Biochemist: The target is a bacterial AdoMet activation domain-containing protein, with this sequence: MPAFFHHILDDFLTPAFLEEVRSKFHFSETHRMELRTVAKRMLPLMRKEAFWERKKYRMSGQCPAAESDCVSEIVVMSLGRGIDCLQETYEKRELLLSSYMVETLAGEILMRGYEAYRQYIENETGLYVAGYHFPGGEENFPLSMLPDLLKECSLQITCNDAFCMIPNKSVAFIAELTYHENVHCKSICFGCNNKDCPNRMRDENRQ

The starting nanobody, numbered sequentially rather than by an antibody scheme, is: EVQLVESGGGLVQAGGSLRLSCVASGIDDDEDVMAWYRQPPGNERDWVATILPGGTRYADSVKGRFTVSRDNAKNTLYLQMNSLEPEDTATYYCWDFFDNIWGQGTLVTVSS

The two are predicted to dock like this:
């Protein structure tokens, strides 16, 4: 496994990260200890089971971010099945706040996965990420493409008939890669219809 | 089935030149992204240069001295190394980006 994915969990239990999640998702100050407890239970499971894979991919259409050639790849990142089981345990016990904390903590780590991927590409491969494309996240990239993308990229991830990935805390995307160093990479929020993240008073292009 | 084989390494005096070759076999896509890396003795592997259709990039430490190119007819990637310095001493590896395949490496020693 390339080193970038190894590092996304390094700050998972830090007060700075946990406070950022608490603030972004509007957990009260009385929930700080529970958020940390949930995160402590998640970390060893993700350390054991988190993985990523990539595969060469050719989108129909042209690369829009550069005036010359781009290449593309499918990337899959997953936090593993163990935290899905933890979340299911919370739901079975009717601990719905803790279940939601698993969801938000996992989502934030996966968001850090995108930035770690970009830095890996730019620091270690001599390329730049020109853009990201998500199944279901853009009008010309429907969610119905997800099963075919997963078959081409990963043996460990499937999806169900509702296009939910298994393991559930997983993402799949196409990265456009270029050699042009002056290309400004659009954020992972580009083309997303969520014009107002839960914490709009913060820089929404961060985390 | 898919293999990358580097060659052209050896001993050279500082200020000299050397050309490395990387022959790809079992790969049917000659529009792939390829790179050179090097591992100095006792150190981690460092990126040197990347080539893809239409362009190349170089690490700052080798810009102006090294040139990467490829010959699609021979399915061969080249690294032309000029103005070699003792700091360039390393095992040089060819890497295929999409398949994540490494060659076995070729040793370059630059003597003072």
């Amino acid at each position: 496994m390339p080193a970038f994915f190894h590092h996304i969990l390094d700050d998972f239990l830090t007060p700075a990260f946990l406070e950022e999640v608490r603030s972004k998702f509007h957990f009260s100050e009385t929930h700080r200890m529970e958020l940390r407890t949930v995160a402590k239970r998640m970390l060893p499971l993700m350390r054991k089971e988190a993985f990523w894979e990539r595969k060469k991919y050719r989108m129909s259409g042209q690369c829009p971010a550069a005036e010359s050639d781009c290449v593309s790849e499918i990337v899959v990142m997953s936090l593993g099945r163990g935290i899905d089981c933890l979340q299911e345990t919370y739901e079975k016990r009717e601990l719905l706040l803790s279940s939601y904390m698993v969801e938000t903590l996992a989502g934030e780590i996966l968001m850090r996965g995108y930035e770690a991927y970009r830095q890996y590409i730019e620091n270690e491969t001599g390329l730049y990420v020109a853009g990201y494309h998500f199944p279901g996240g853009e009008e010309n990239f429907p969610l119905s493409m997800l099963p075919d993308l997963l078959k081409e990229c990963s043996l460990q991830i499937t999806c169900n008939d509702a296009f939910c990935m298994i393991p559930n805390k997983s993402v799949a995307f196409i990265a456009e890669l270029t050699y042009h160093e002056n290309v400004h990479c659009k954020s992972i929020c580009f083309g997303c219809n969520n014009k107002d993240c839960p914490n709009r008073m913060r820089d929404e292009n961060r985390q | 089935e898919v293999q990358l084989v580097e060659s052209g390494g050896g001993l050279v005096q500082a200020g000299g030149s050397l050309r490395l070759s990387c022959v790809a076999s079992g790969i049917d896509d000659d529009e792939d992204v390829m790179a050179w890396y090097r591992q100095p003795p006792g150190n981690e592997r460092d990126w040197v240069a990347t080539i893809l259709p239409g362009g190349t990039r170089y690490a700052d430490s080798v810009k102006g001295r090294f040139t990467v190119s490829r010959d699609n007819a021979k399915n061969t990637l080249y690294l032309q190394m000029n103005s070699l310095e003792p700091e360039d001493t390393a095992t040089y590896y060819c890497w295929d980006f999409f398949d994540n395949i490494w060659g076995q490496g070729t040793l370059v020693t630059v003597s003072s």

Structural biologist: All the structures and binding outcomes here are computed predictions, not measurements.

Biochemist: Is the variant with glycine 54 to arginine and phenylalanine 97 to tyrosine worth pursuing?

Structural biologist: Yes, it's predicted to bind better, and it becomes the best design so far. In CDR3, Tyr97 keeps most of the old ring's packing, including against the target's helix at Ile121 and Thr125, and adds a hydrogen bond to the target's Glu73. In CDR2, our Arg54 keeps a backbone hydrogen bond to the target's Tyr179 and reaches its Ser68. Either swap could be responsible.

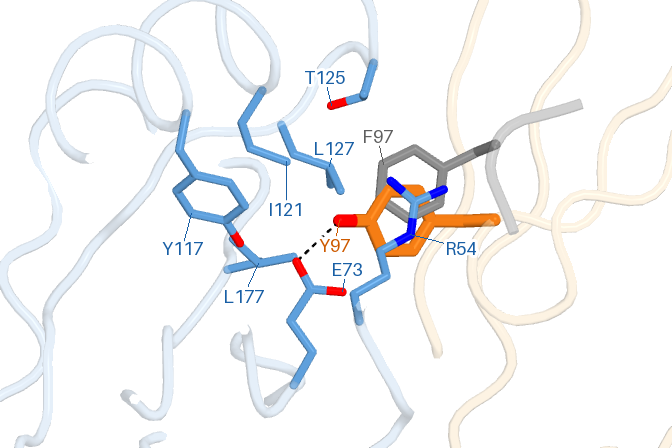
Phenylalanine 97 to tyrosine, with the old side chain gray, the new one orange and target residues blue, including Glu73, Ile121 and Thr125. Here and below, any dashes link polar atoms that lie close in one sampled model; the discussion ignores those that don't recur across predictions.

Biochemist: Would tyrosine 97 to arginine hurt how it sticks?

Structural biologist: Yes, it's predicted to hurt badly, leaving no reliable docking. Arginine might pair with the target's Glu73, but the ring also packs against its Arg54, Ile121 and Leu177. I infer that a flexible, positive chain fills that space poorly.

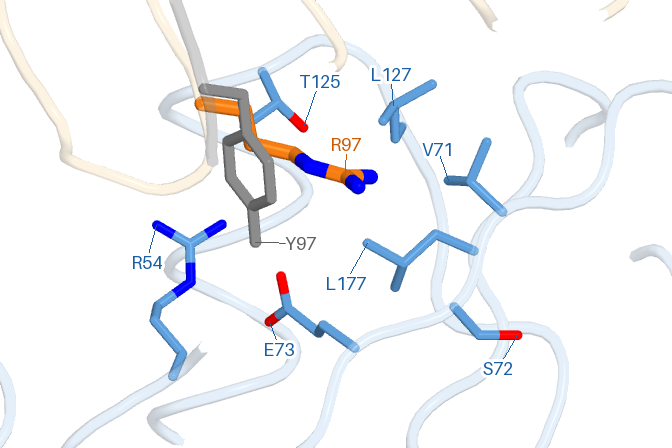
Tyrosine 97 to arginine, near the target's Arg54, Glu73 and Leu177.

Biochemist: Is it a worse binder after glutamate 31 to glutamine and leucine 52 to arginine?

Structural biologist: Yes, far worse in the prediction, with no trustworthy arrangement of the complex. Our Glu31 in CDR1 only grazes the target, whereas Leu52 in CDR2 nestles against its Val71, Leu127, Thr178 and Tyr179. A charge in that greasy patch is my suspect, though the swaps aren't separated.

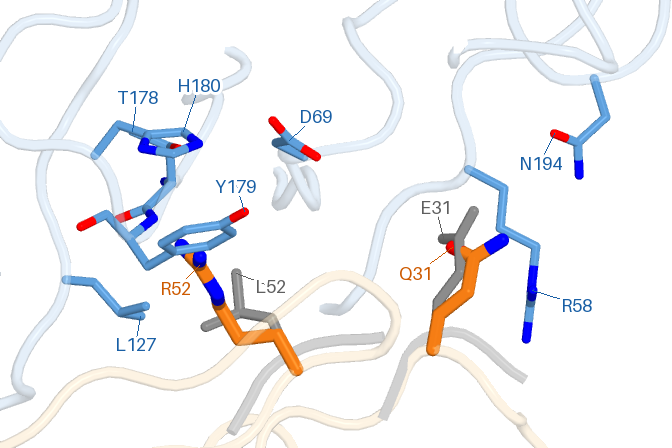
Leucine 52 to arginine and glutamate 31 to glutamine, laid onto the earlier design's pose, with the target's Arg58, Leu127 and Tyr179.

Biochemist: Do glutamate 31 to aspartate and aspartate 32 to isoleucine cost us anything?

Structural biologist: No, predicted binding improves, and we carry both forward. Our Asp31 gains a backbone hydrogen bond to the target's Lys56, while Ile32 gives up a salt bridge to that lysine and makes little contact. Our Trp47 and Trp95 also gain contacts with the target's helix. The binder may sit better overall, but I can't credit either swap alone.

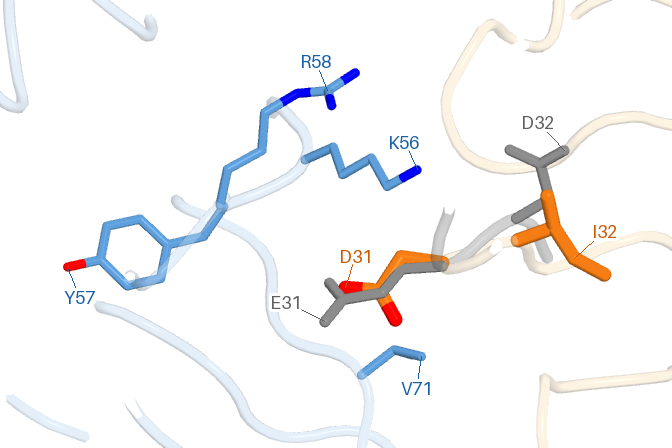
Glutamate 31 to aspartate and aspartate 32 to isoleucine, beside the target's Lys56, Arg58 and Val71.

Biochemist: Is arginine 54 to leucine with arginine 57 to tyrosine worth pursuing?

Structural biologist: No, it's expected to bind far worse, and its placement is uncertain. Our Arg57 in CDR2 normally hydrogen-bonds to the target's Tyr128 and Gly126 backbone and forms a salt bridge with its Glu181, which tyrosine can't do. Our Arg54 lies against the target's Asp69, so two positive charges leave an acidic neighborhood together.

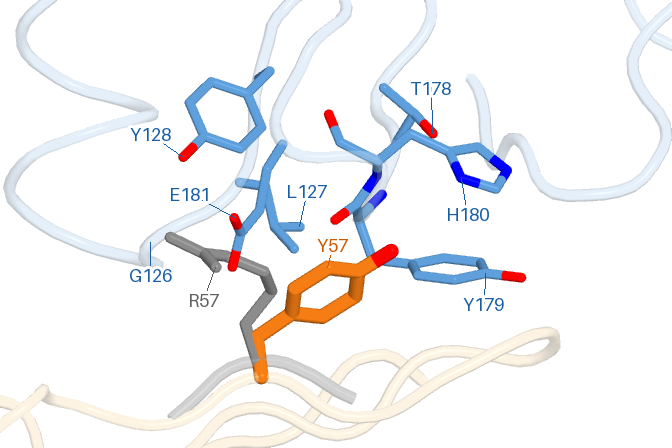
Arginine 57 to tyrosine, laid onto the earlier design's pose, near the target's Gly126, Tyr128 and Glu181.

Biochemist: Would phenylalanine 98 to tryptophan hurt?

Structural biologist: No, the prediction shows no real effect, and we keep phenylalanine. Both rings in this CDR3 position rest on the target's Lys56 and Val71, and tryptophan also touches its Glu73. Salt bridges to the target's Lys56 and Arg58 pass from our Asp29 to our Asp31. There seems to be room for a larger ring, but no reward.

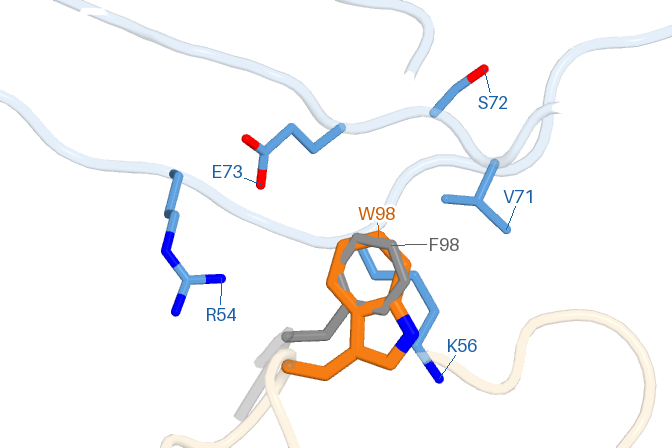
Phenylalanine 98 to tryptophan, beside the target's Lys56, Val71 and Glu73.

Biochemist: Is it worse than the best design so far after arginine 54 to glutamate?

Structural biologist: Yes, it's modelled as binding worse. The backbone hydrogen bond to the target's Tyr179 survives, but contact with its Asp69 goes, and our Trp47 and Trp95 each lose a contact with the helix. An acid probably sits less comfortably beside that aspartate.

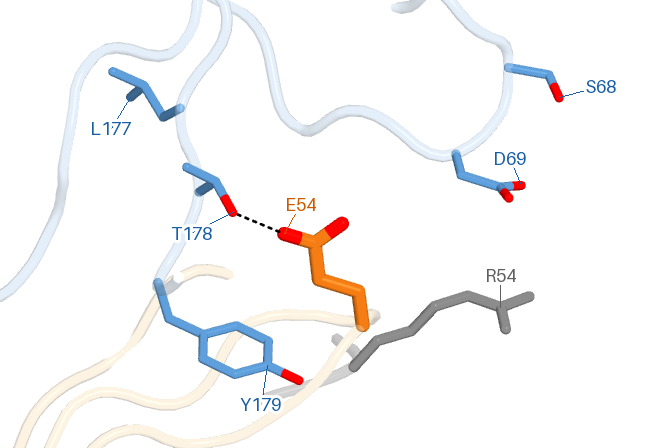
Arginine 54 to glutamate, near the target's Ser68, Asp69 and Tyr179.

Biochemist: Do leucine 52 to aspartate and asparagine 100 to glutamine cost us binding?

Structural biologist: Yes, the predicted loss is large, with no convincing binding mode. Our Asn100 in CDR3 hardly meets the target. The likelier cause is Asp52, which would put a short, charged side chain where leucine covers the target's Val71 and Leu127.

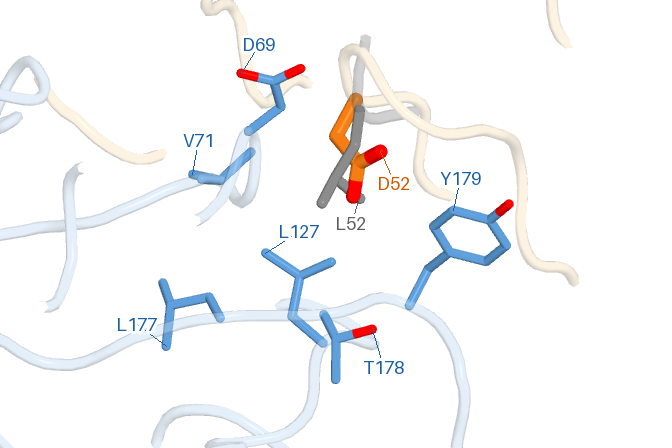
Leucine 52 to aspartate, among the target's Val71, Leu127 and Thr178.

Biochemist: Is glycine 55 to glutamine with arginine 57 to proline worth pursuing?

Structural biologist: No, computed binding is far worse, and the complex is poorly defined. Proline can't reproduce our Arg57's hydrogen bonds or salt bridge. Our Gly55 only brushes the target's Tyr179, but replacing glycine and adding proline could each distort CDR2.

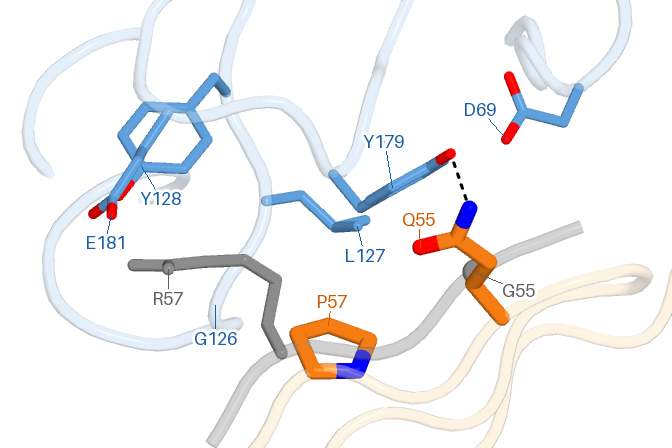
Arginine 57 to proline and glycine 55 to glutamine, near the target's Tyr128, Tyr179 and Glu181.

Biochemist: Would arginine 57 to phenylalanine and tryptophan 95 to lysine hurt?

Structural biologist: Yes, they're predicted to hurt severely, with no dependable fit. Phenylalanine might lie against the target's Tyr128 and Tyr179, but offers no side-chain hydrogen bonds or charge. Meanwhile, CDR3 loses the broad Trp95 ring that rests on the target's Glu124 and Thr125. Either loss could matter.

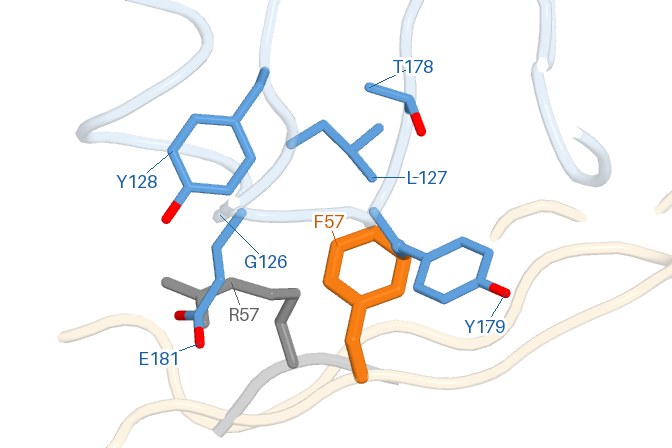
Arginine 57 to phenylalanine, near the target's Tyr128, Tyr179 and Glu181.

Biochemist: Is it a worse binder after leucine 52 to glutamine and glycine 55 to lysine?

Structural biologist: Yes, far worse by prediction, even though our Lys55 gains a hydrogen bond to the target's Tyr179. Our Gln52 still touches the target's Leu127 but loses its Val71 and Thr178, and our Thr50 and Pro53 lose packing too. The new polar contact apparently can't offset the loosened hydrophobic patch.

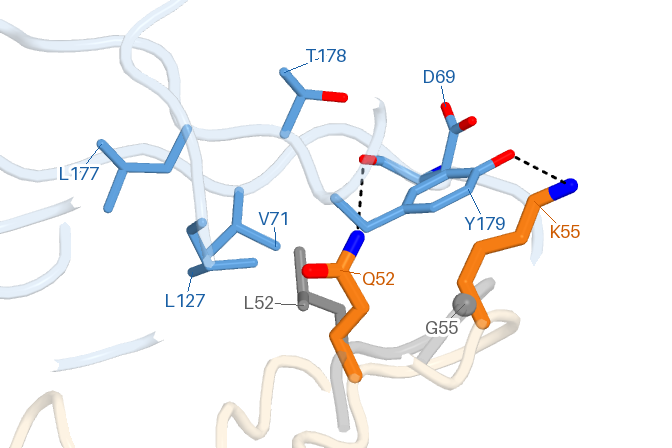
Leucine 52 to glutamine and glycine 55 to lysine, with the target's Val71, Leu127 and Tyr179.

Biochemist: Do arginine 54 to proline and phenylalanine 98 to glutamate cost us anything?

Structural biologist: Yes, a great deal of predicted binding, and no credible docking remains. Proline may strain CDR2 where its backbone bonds to the target's Tyr179. Glutamate removes the ring covering the target's Lys56 and Val71 and brings an acid near its Glu73. I can't divide the blame.

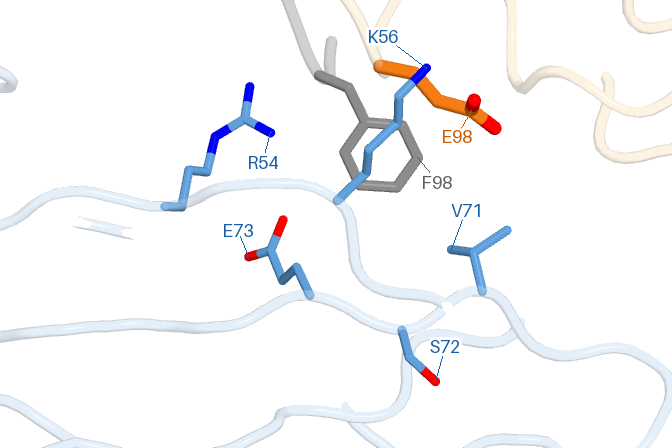
Phenylalanine 98 to glutamate, beside the target's Lys56, Val71 and Glu73.

Biochemist: Is the threonine 50 to asparagine variant worth pursuing?

Structural biologist: No, it's expected to bind far worse. In CDR2, threonine hydrogen-bonds to the backbone of the target's Thr125 while packing against its Leu127. Asparagine keeps that bond and adds one to the target's Gly126, but loses the packing, and our Trp47 loses its own bond to Thr125. Threonine's compact, partly hydrophobic shape seems more valuable than another hydrogen bond.

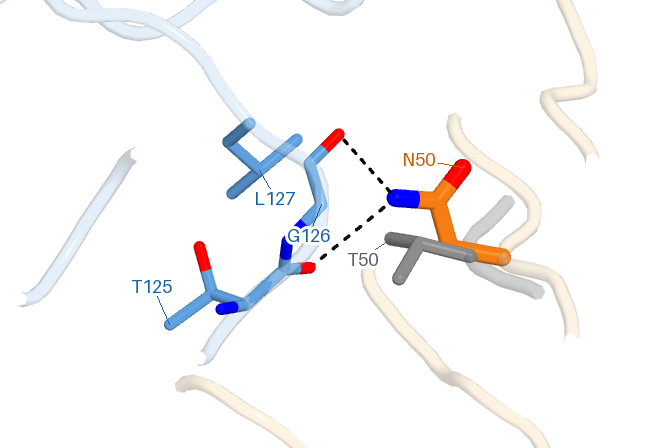
Threonine 50 to asparagine, beside the target's Thr125, Gly126 and Leu127.

Biochemist: Would aspartate 28 to serine with arginine 54 to glutamate hurt?

Structural biologist: Yes, they're predicted to hurt. Position 28 in CDR1 has no lasting target contact either way. Our Glu54 touches the target's Asp69 this time, but the same helix contacts disappear as with that swap alone, so the glutamate probably explains the loss.

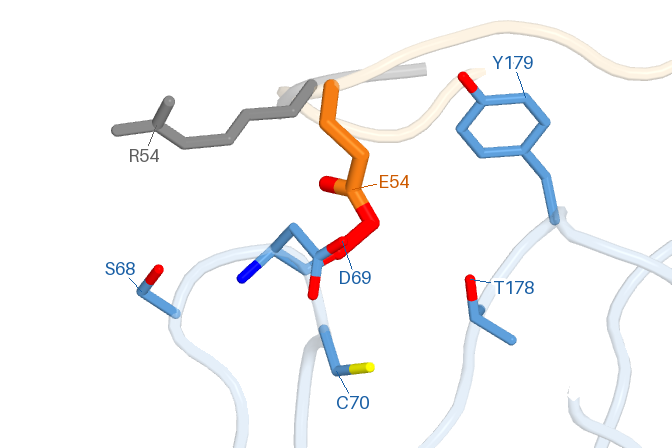
Arginine 54 to glutamate, with the target's Asp69, Thr178 and Tyr179.

Biochemist: Is it a worse binder after threonine 50 to arginine and tyrosine 97 to valine?

Structural biologist: Yes, it's modelled as far worse, without a reliable position on the target. Arginine may crowd threonine's spot against the target's Thr125 and Leu127. Valine has neither the ring's reach nor a hydroxyl for the target's Glu73. Both are plausible causes.

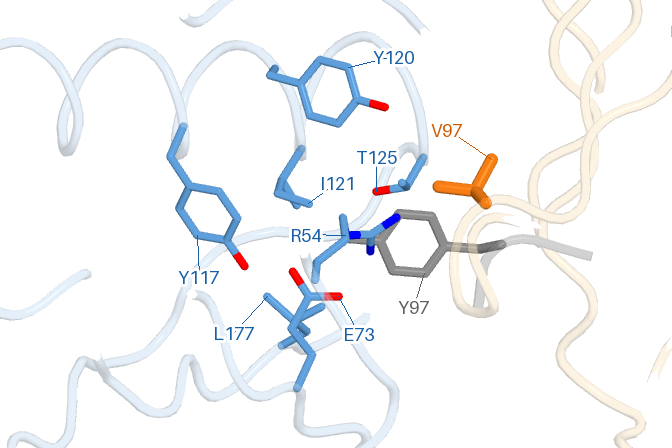
Tyrosine 97 to valine, among the target's Arg54, Glu73 and Ile121.

Biochemist: Do proline 53 to leucine and tyrosine 97 to phenylalanine cost us binding?

Structural biologist: No, predicted binding holds about level, so the best design so far stands. In CDR2, Leu53 keeps proline's contact with the target's Val71 and reaches its Asp69. Our Phe97 packs well, adding the target's Leu177, but loses the hydrogen bond to its Glu73. The swaps could be neutral or cancel out.

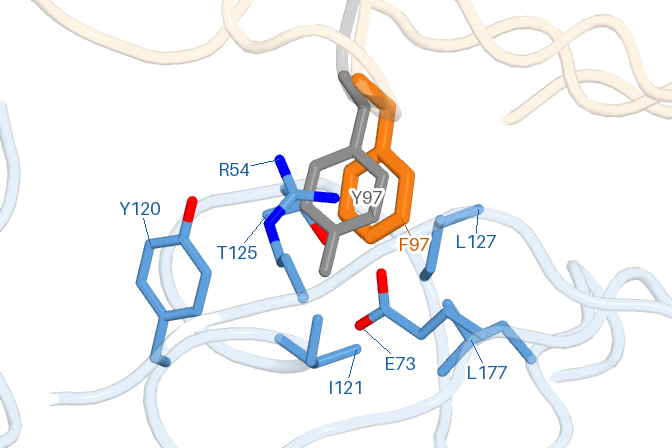
Tyrosine 97 to phenylalanine, near the target's Glu73, Ile121 and Leu177.

Biochemist: Is proline 53 to leucine worth pursuing on its own?

Structural biologist: Yes, it's predicted to bind better, and we carry it forward. Leu53 again spans the target's Asp69 and Val71, and our Leu52 gains the target's Leu177. That added packing seemingly outweighs our Arg54 losing its backbone bond to the target's Tyr179. Comparison with the previous variant also favors tyrosine over phenylalanine at our position 97.

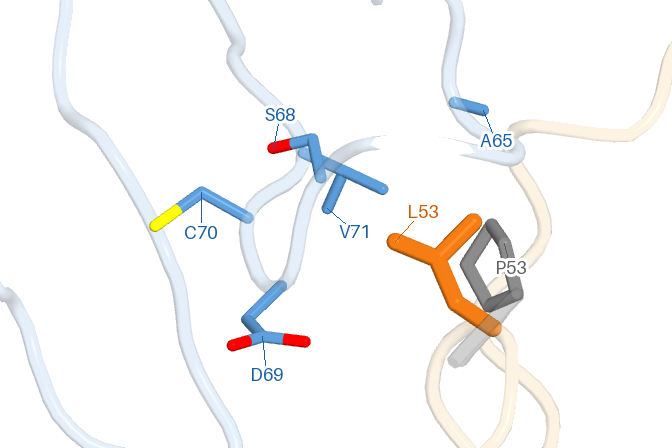
Proline 53 to leucine, beside the target's Ser68, Asp69 and Val71.

Biochemist: Would leucine 52 to threonine hurt?

Structural biologist: Yes, it's predicted to hurt, so leucine stays. Leucine touches the target's Val71, Leu127, Leu177, Thr178 and Tyr179, while threonine reaches only Leu127. A shorter, more polar side chain probably leaves this patch underfilled.

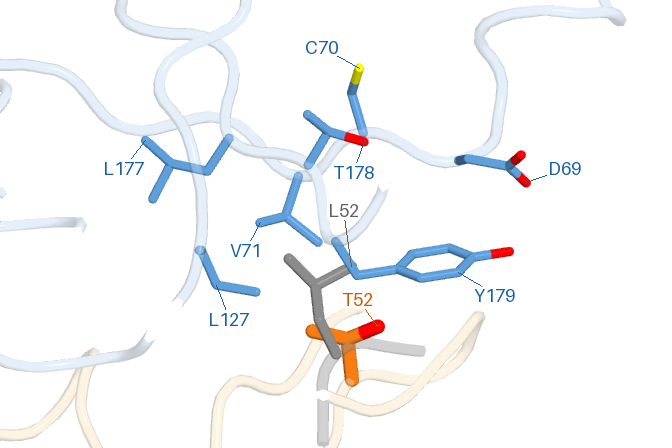
Leucine 52 to threonine, among the target's Val71, Leu127, Leu177 and Tyr179.

Biochemist: Which design comes out best overall?

Structural biologist: The one combining glutamate 31 to aspartate, aspartate 32 to isoleucine, proline 53 to leucine, glycine 54 to arginine and phenylalanine 97 to tyrosine. It's predicted to bind far better than the start, with a confidently modelled interface.

Its sequence is: EVQLVESGGGLVQAGGSLRLSCVASGIDDDDIVMAWYRQPPGNERDWVATILLRGTRYADSVKGRFTVSRDNAKNTLYLQMNSLEPEDTATYYCWDYFDNIWGQGTLVTVSS

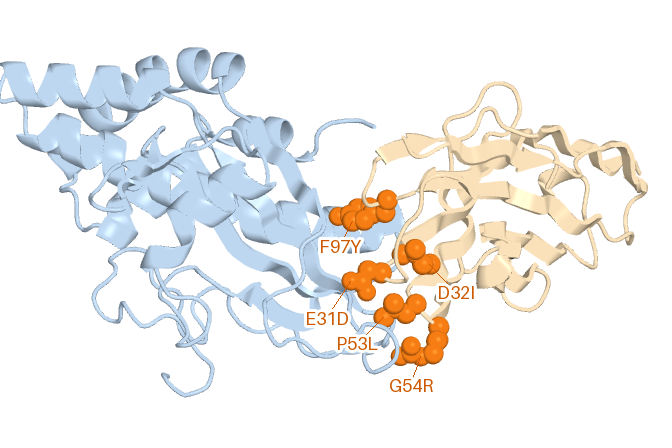
The final complex, with the target pale blue, the binder pale orange and side chains that differ from the start as orange spheres.

Biochemist: What does this target want from a binder?

Structural biologist: The predictions favor hydrophobic cover for the target's Val71 and Leu127, supplied by our Leu52 and Leu53, with Thr50 both packing and hydrogen-bonding. They favor aromatic rings in CDR3: tyrosine at 97, whose hydroxyl can reach the target's Glu73, and phenylalanine or tryptophan at 98. Our Tyr37, Trp47 and Trp95 hold the end of the target's helix.

Around that core, they favor complementary charges: our Asp29 and Asp31 facing the target's Lys56 and Arg58, our Arg54 facing its Asp69, and our Arg57 facing its Glu181, although Arg57 is only ever replaced alongside another swap. They argue against polar or charged residues at our position 52, an acid at 54, losing the ring at 97, and trading close packing for an extra hydrogen bond.